A nanobody against the putative mRNA interferase YoeB

The starting design was a nanobody modelled against two helices and a neighbouring strand of YoeB, a putative mRNA interferase from Cruoricaptor ignavus. The structures and outcomes here are all in silico predictions, with binding judged by a model's interface score and never measured.

Target: MGQYFIEYSKRAAKDLKSLSTSSSPAIKKKIENLLEELENHPRKGIGSPERLKYYNGEIYSRTINKKDRLVYEILESEKVIIVVQFLGHYDDK

Starting nanobody: QVQLVESGGGLVQPGRSLRLSCAASGYSIEFNKMAWYRQAPGKQRELVASISLFDETDYADSVKGRFTISRDNGKNTVYLQMNSLKPEDTAVYYCNVINKRYWGQGTQVTVSS

Predicted starting complex, target first:
């Protein structure tokens, strides 16, 4: 039931600025929907959430498009989501 | 600590304009969905306008075409430009980060002849 607070890494903030100027309205809307879901239910929803198991912490990825995945870490005890990136793929091996 | 401070309200005649400001501190408004709400006496708070992290805006039907939400991330401030004010716009106006519980004190807007 709790609401999560989203924080952005330096890379994620840079990615968002790039997306703001370069992406289609459809992609922007999907990103907005993804972020809203993280605030409310970060483990399920659109973009095929996938737990990334090779890293320390509770890290997921969700699909934005063929090239780009939203990567984020859930800090459950603090109710914080750290968004790591929006552009490219995260190494999960 | 998070603090939201609204300003710019006042008493104005119908048809006039006001610009409200919401200065945030202890919290960055960049990359967050921000909103203005209003509450008239005896009524529930209602969403007036919102602005997404990509500057996409949405408005209540009653204010569409008359009000404009905007923001200045460098000043960490959200604005509401209110044109063609009507008596029905009389309310206390609050800014808020959507899905967060941070509210300011509000600013009173009174539209009367």
């Amino acid at each position: 039931m709790g609401q999560y607070f989203i924080e952005y890494s330096k890379r994620a903030a840079k990615d968002l600025k790039s997306l703001s100027t370069s992406s289609s309205p459809a992609i922007k809307k999907k990103i907005e929907n993804l972020l809203e879901e993280l605030e409310n239910h970060p483990r399920k929803g659109i973009g095929s959430p996938e737990r990334l198991k090779y890293y320390n912490g509770e890290i997921y990825s969700r699909t934005i498009n063929k090239k780009d995945r939203l990567v984020y870490e859930i800090l459950e005890s603090e109710k914080v989501i750290i968004v790591v990136q929006f552009l490219g793929h995260y190494d999960d091996k | 600590q998070v603090q939201l401070v609204e300003s710019g309200g006042g008493l104005v005649q119908p048809g006039r304009s006001l610009r409200l400001s919401c200065a945030a501190s202890g919290y960055s408004i960049e990359f967050n969905k921000m909103a203005w709400y209003r509450q008239a006496p005896g009524k529930q708070r209602e969403l007036v306008a919102s602005i997404s992290l990509f500057d996409e805006t949405d408005y209540a039907d009653s204010v569409k075409g008359r009000f404009t939400i905007s923001r200045d991330n460098g000043k960490n401030t959200v604005y509401l430009q209110m044109n063609s004010l009507k008596p029905e716009d009389t309310a206390v106006y609050y800014c808020n980060v959507i899905n967060k519980r941070y509210w300011g004190q509000g600013t009173q807007v009174t539209v009367s002849s």

Residues are numbered sequentially along each chain, without an antibody numbering scheme. In CDR1, the binder's F31 lay against target Y8, A13, L16 and K17, and its E30 formed a salt bridge with that lysine. In CDR2, F54 rested on target L16, L19, S20, K28, I31 and E32, with L53 alongside and S52 hydrogen-bonded to target E32. The binder's Y27 and K100 both met target F5 on the strand, while N99 in CDR3 hydrogen-bonded to target E39. Every change was made in the binder, and each candidate was compared with the reference, the best design up to that point.

The first candidate, Y27W+E30D+F54V, ranked lower than the starting design. No reliable pose emerged. The changes enlarged the ring beside target F5, shortened the acid reaching target K17 and replaced a broadly packed phenylalanine with a small valine. Any of them could have been responsible.

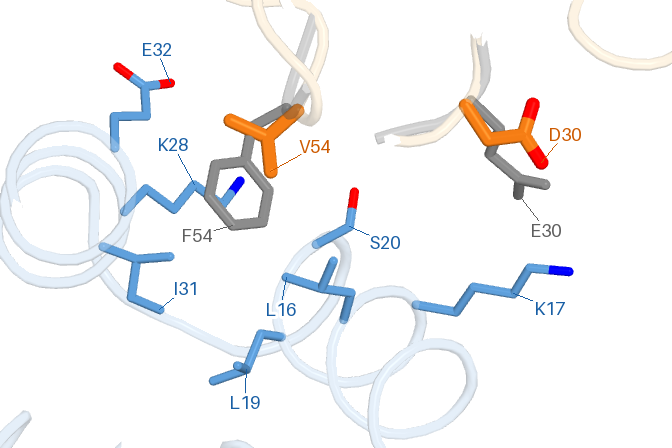
F54V and E30D laid onto the earlier pose near target L16, K17, I31 and E32, with old side chains gray, new ones orange and target residues blue. Here and below, any dashes link polar atoms that lie close in one sampled model; a bond that most other predictions lack is treated as absent in the text.

F54Y alone was a poorer predicted binder, and the model could not place it with confidence. Tyrosine adds only a hydroxyl, which suggests that the site around target L16, L19 and I31 lacked either room or a partner for a polar group at the ring's tip.

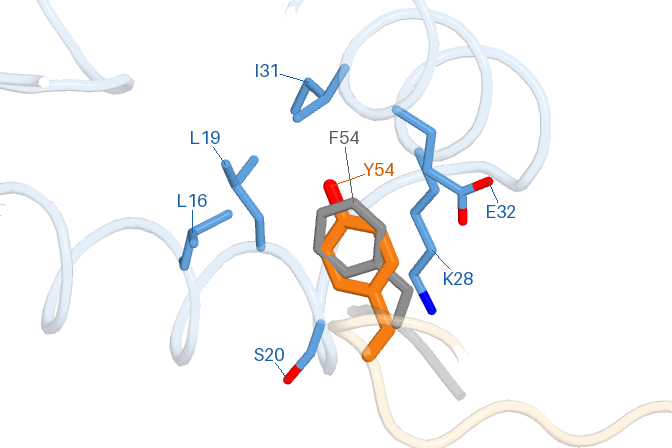
F54Y beside target L16, L19, S20, K28, I31 and E32.

K100V came out behind in the prediction. The lysine had lain against target F5, and the valine version had no dependable pose. A short side chain branched near the backbone may have suited this loop poorly, despite being more hydrophobic.

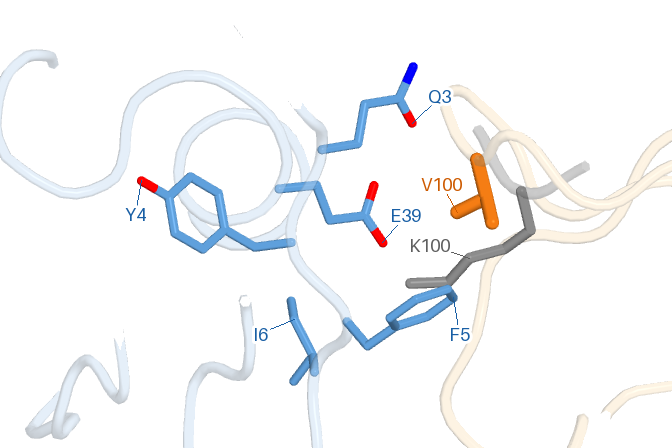
K100V near target Y4, F5, I6 and E39.

With E56T the modelled interface improved, and this candidate became the reference. Both the old and new residues only grazed target E32, so direct contact did not explain the gain. Removing a negative charge beside a target glutamate plausibly relieved repulsion.

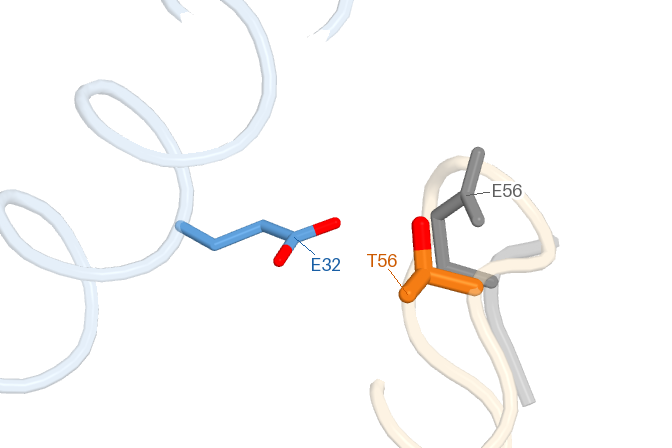
E56T next to target E32.

L53F+T56M+N99S ranked lower and could not be placed reliably. In the reference, L53 fitted against target L16, E32 and L35, T56 lay at the edge of target E32, and N99 touched target E39. Extra bulk in CDR2 or shorter reach in CDR3 might have been the cause.

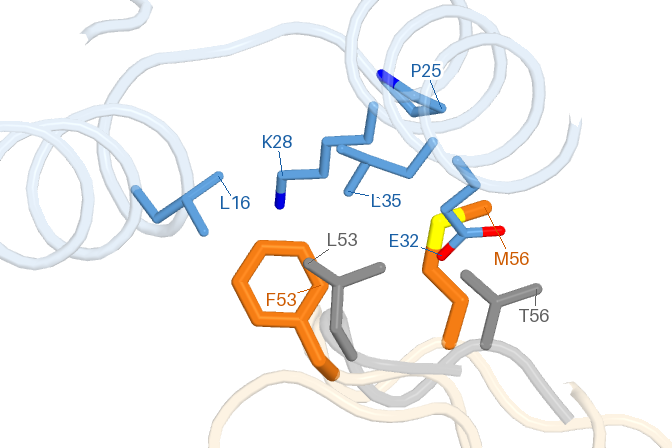
L53F and T56M near target L16, K28, E32 and L35.

E30R+S52D was far inferior by the score, with no trustworthy pose. Each change put like charges together: arginine near target K17, and aspartate where serine had hydrogen-bonded to target E32. Repulsion was a reasonable explanation, although the two effects were not separated.

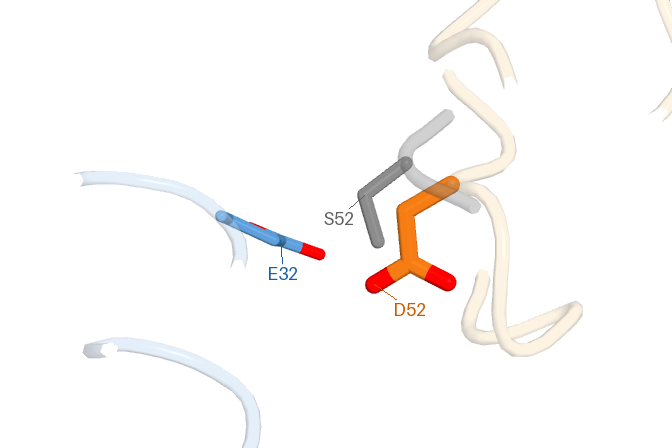
S52D beside target E32.

F31E+N99H was a much poorer predicted binder, and its position on the target was uncertain. The phenylalanine had covered target Y8, A13, L16 and K17. Glutamate could in principle pair with the lysine, but would bring charge into a largely nonpolar patch. Histidine near target E39 may also have contributed.

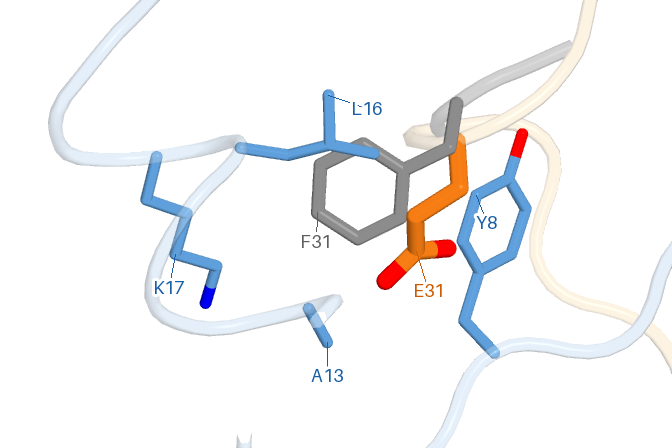
F31E among target Y8, A13, L16 and K17.

The modelled interface deteriorated with N99E+R101S, which yielded no convincing pose. An acid replaced the asparagine against target E39, and a small serine replaced the arginine lying on target F5. Both made CDR3 more negative, probably a poor match for the nearby target glutamates.

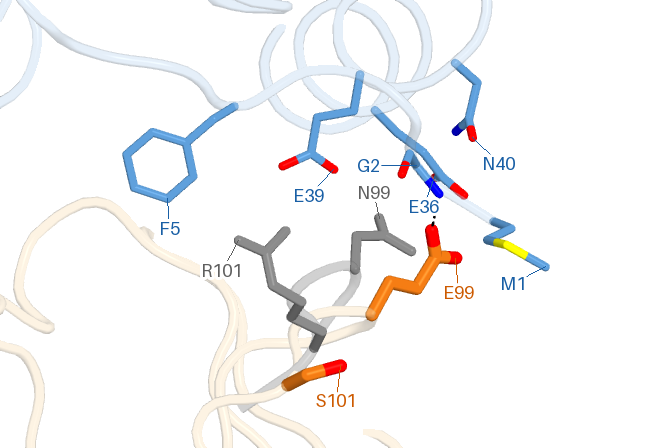
N99E and R101S near target F5, E36 and E39.

K33R+S52T ranked higher and was carried forward. The lysine had made no consistent contact, whereas arginine formed a salt bridge with target E39, perhaps helped by its broad guanidinium group. Threonine preserved the serine's hydrogen bond and packing with target E32. Elsewhere, the binder's E30 regained a salt bridge with target K17 that had faded in the reference, V97 met target F5 and N99 met target Y4. The new arginine bridge was the most visible gain, but neither change was tested alone.

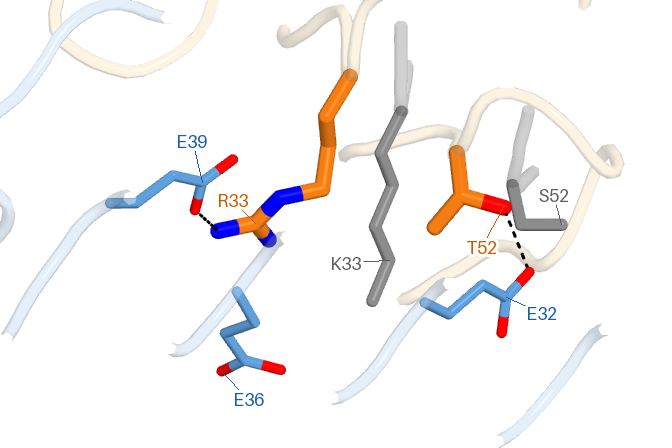
S52T and K33R with target E32, E36 and E39.

T57P+K100N was superior by the score and became the next reference. Position 57 had no lasting target contact before or after, though proline may have stiffened CDR2. Asparagine kept position 100 against target F5, showing that this contact did not require lysine, and neighbouring N99 gained a hydrogen bond to the backbone of target E39. A subtle adjustment of either loop could have accounted for the improvement.

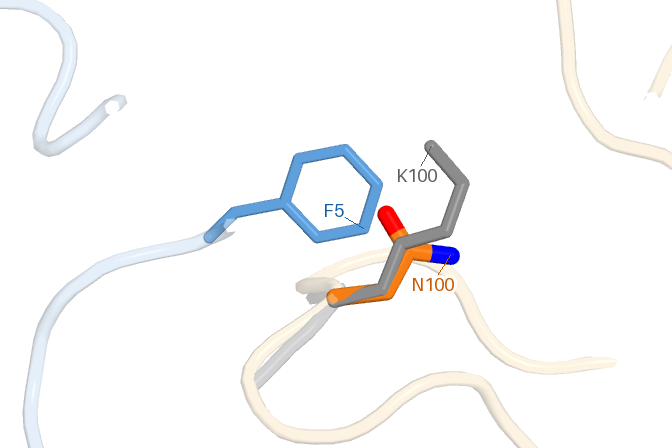
K100N against target F5.

R33K+F54H came out far behind in the prediction and had no reliable placement. The reference's R33 bridged to both target E36 and E39, while F54 lay on target S20, K28, I31 and E32. Lysine kept the charge and histidine kept a ring, but one lacked the guanidinium group and the other was smaller and more polar.

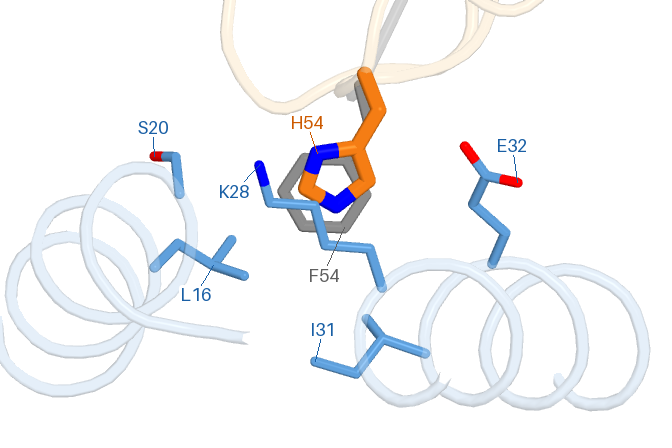
F54H laid onto the earlier pose beside target L16, S20, K28, I31 and E32.

F31W+R33G ranked much lower. Tryptophan retained the backbone hydrogen bond to target Y8 and most of the packing, but exchanged target A13 for S20, as if the larger ring sat differently. Glycine gave up the salt bridges to target E36 and E39. The binder's T56 also lost a hydrogen bond that it made to target E32 in the reference, and V97 and I98 lost their packing. Fresh contacts from L53, F54 and R101 evidently did not compensate.

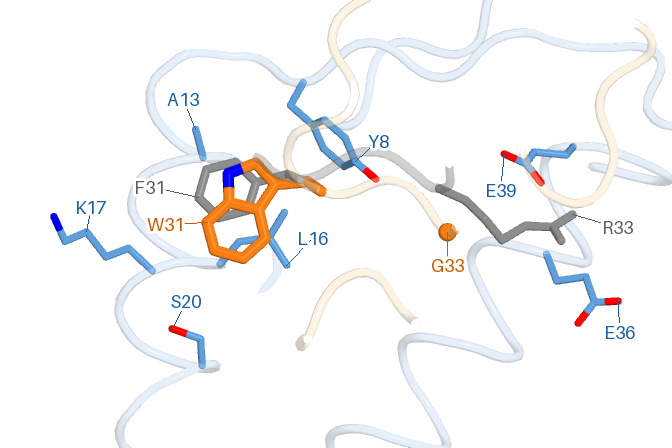
F31W and R33G with target Y8, A13, L16, S20, E36 and E39.

With Y27F+N99E the modelled interface deteriorated sharply. Phenylalanine still lay on target F5, so the visible damage centred on position 99. Asparagine had nestled against target G2, Q3 and Y4 and hydrogen-bonded to the backbones of target Y4 and E39, whereas glutamate merely brushed target Q3. A carboxylate cannot donate hydrogen bonds as an amide does, which may explain the retreat. The binder also lost the T56 bond to target E32 and the N100 contact with target F5.

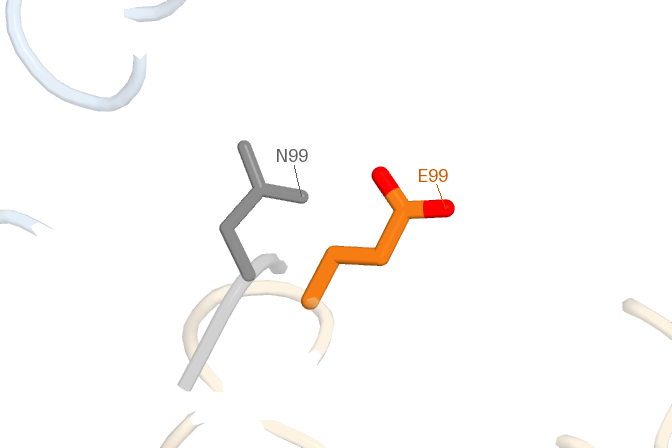
N99E with the old binder laid onto the new pose and no target residue close enough to be drawn.

L53F+I98V was far inferior by the score. Leucine had touched target L16 and L35, but phenylalanine lay toward target L16, K17 and S20 instead. Valine at 98 only skimmed target F5 and E39, where isoleucine had rested on the glutamate. The binder's F54 and T56 gained some packing, but Y27 left target F5 and F31 lost its backbone bond to target Y8, suggesting a shift that reached CDR1.

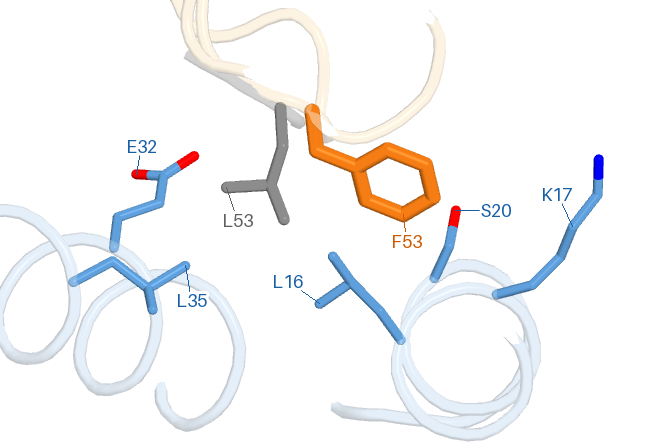
L53F among target L16, K17, S20, E32 and L35.

R33K+T52S, which restored two starting residues, was a much poorer predicted binder. Lysine failed to hold either target E36 or E39, and serine kept the hydrogen bond to target E32 without threonine's packing. The binder's R101 reached target F5, but F31 lost target A13, T56 lost its hydrogen bond and V97 lost target F5. The result reinforced the value of R33 and T52 as a pair and suggested that positive charge alone was insufficient at 33.

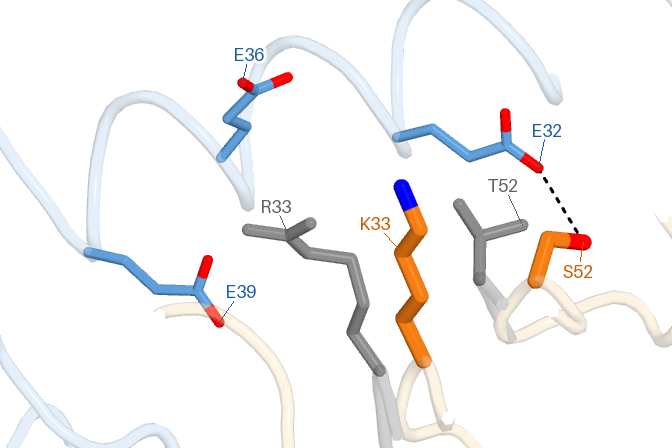
T52S and R33K with target E32, E36 and E39.

F31M+F54N+T56A ranked far lower, and the model settled on no credible pose. The candidate removed both rings that lay on the target's helices, along with the hydroxyl bonded to target E32. Flexible methionine and polar asparagine were probably poor substitutes for those flat, nonpolar surfaces.

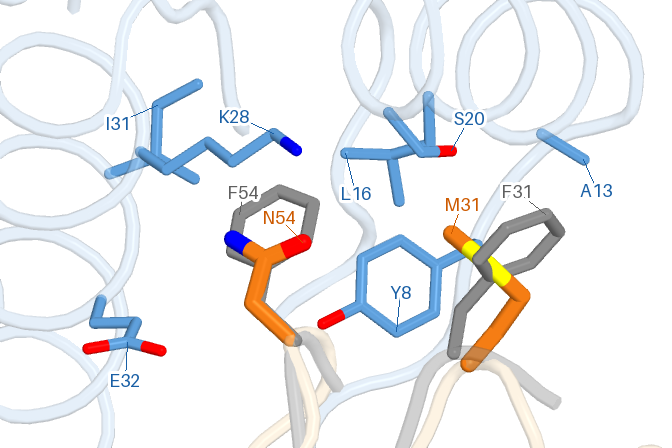
F31M and F54N laid onto the earlier pose near target Y8, L16, K28, I31 and E32.

T52H+N99M came out far behind in the prediction, also without a dependable pose. Histidine put a bulky ring where threonine had fitted against target E32, and methionine had no amide to offer the backbones of target Y4 and E39. Either could have disrupted a closely fitted polar contact.

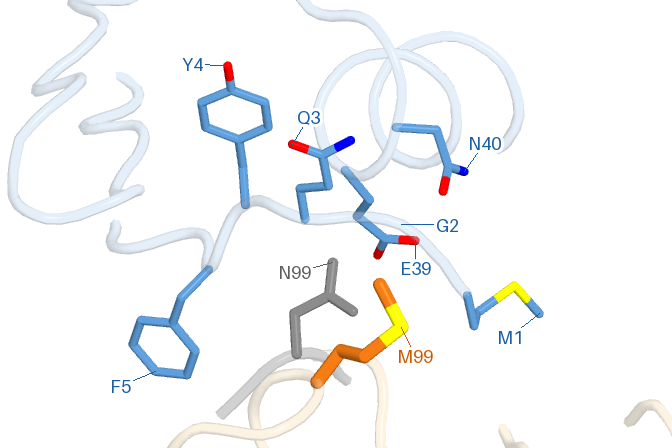
N99M laid onto the earlier pose near target Q3, Y4, F5 and E39.

I98V by itself made the modelled interface deteriorate markedly. One carbon shorter, the side chain scarcely reached target E39, and neighbouring N99 lost its hydrogen bonds to the backbones of target Y4 and E39. In this setting, isoleucine apparently helped hold CDR3 in position for those bonds.

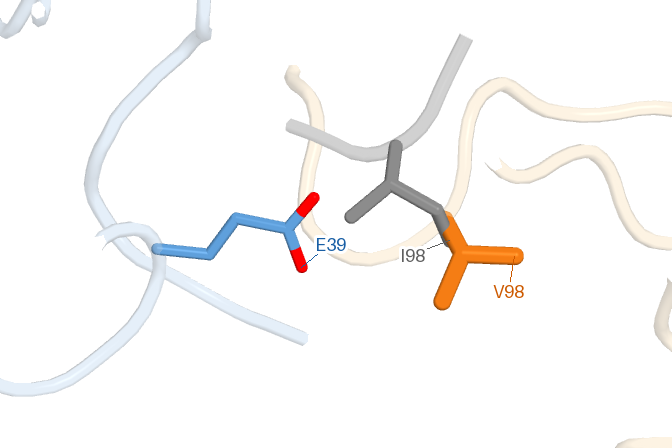
I98V beside target E39.

N32Q+D55G+I98V ranked higher and replaced the reference. Asparagine at 32 had only grazed target I6 and Y8, while the longer glutamine hydrogen-bonded to the backbone of target I6. Position 55 stayed clear of the target, though glycine removed an acid and may have eased the CDR2 turn. Valine again made only faint contact, and the binder lost Y27's packing on target F5 and N99's bond to target E39, while keeping the bond to target Y4. Since I98V alone had been harmful, the gain presumably depended on N32Q, D55G or both.

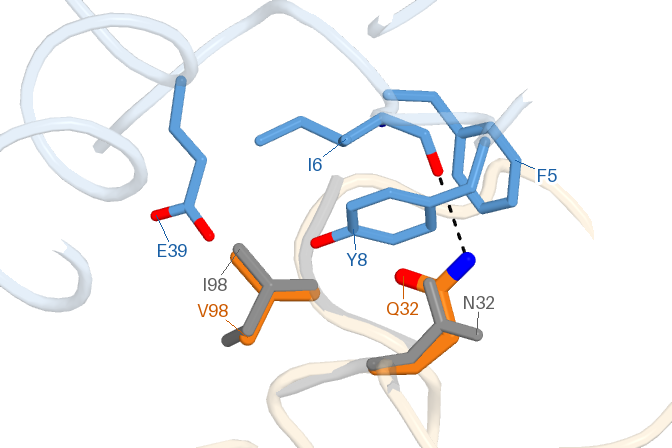
N32Q and I98V near target F5, I6, Y8 and E39.

That candidate was the best overall, a far better predicted binder than the start, with a confidently modelled interface. It carried N32Q+K33R+S52T+D55G+E56T+T57P+I98V+K100N.

Final nanobody: QVQLVESGGGLVQPGRSLRLSCAASGYSIEFQRMAWYRQAPGKQRELVASITLFGTPDYADSVKGRFTISRDNGKNTVYLQMNSLKPEDTAVYYCNVVNNRYWGQGTQVTVSS

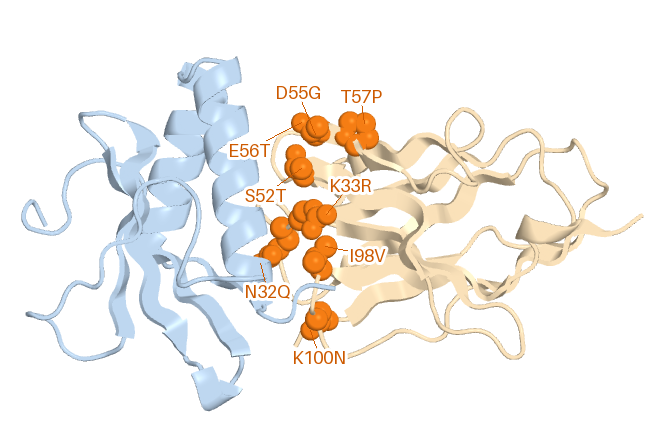
The final complex, with the target pale blue, the binder pale orange and side chains that differ from the start shown as orange spheres.

On the target's helices, the predictions favor phenylalanine at binder position 31, over target Y8, A13, L16 and K17, and at 54, against target S20, K28, I31 and E32, with leucine at 53 on target L16 and L35. Every candidate that altered these residues ranked lower, although only F54Y was tested alone. For the target's charged residues, they favor arginine at 33 facing E36 and E39, small neutral threonines at 52 and 56 hydrogen-bonding to E32, and glutamate at 30 paired with K17.

Along the target's N-terminal stretch, the predictions favor amides that reach the backbone, with binder Q32 bonding to target I6 and N99 to target Y4. Binder V97 and N100 cover target F5, and R101 adds a bond to the backbone of target E78. They argue against acids facing target E32 or E39, larger or more polar replacements for the nonpolar core, and valine at 100. Valine at 98 came out ahead only alongside N32Q and D55G, so even a conservative substitution needs to be judged in the design that carries it.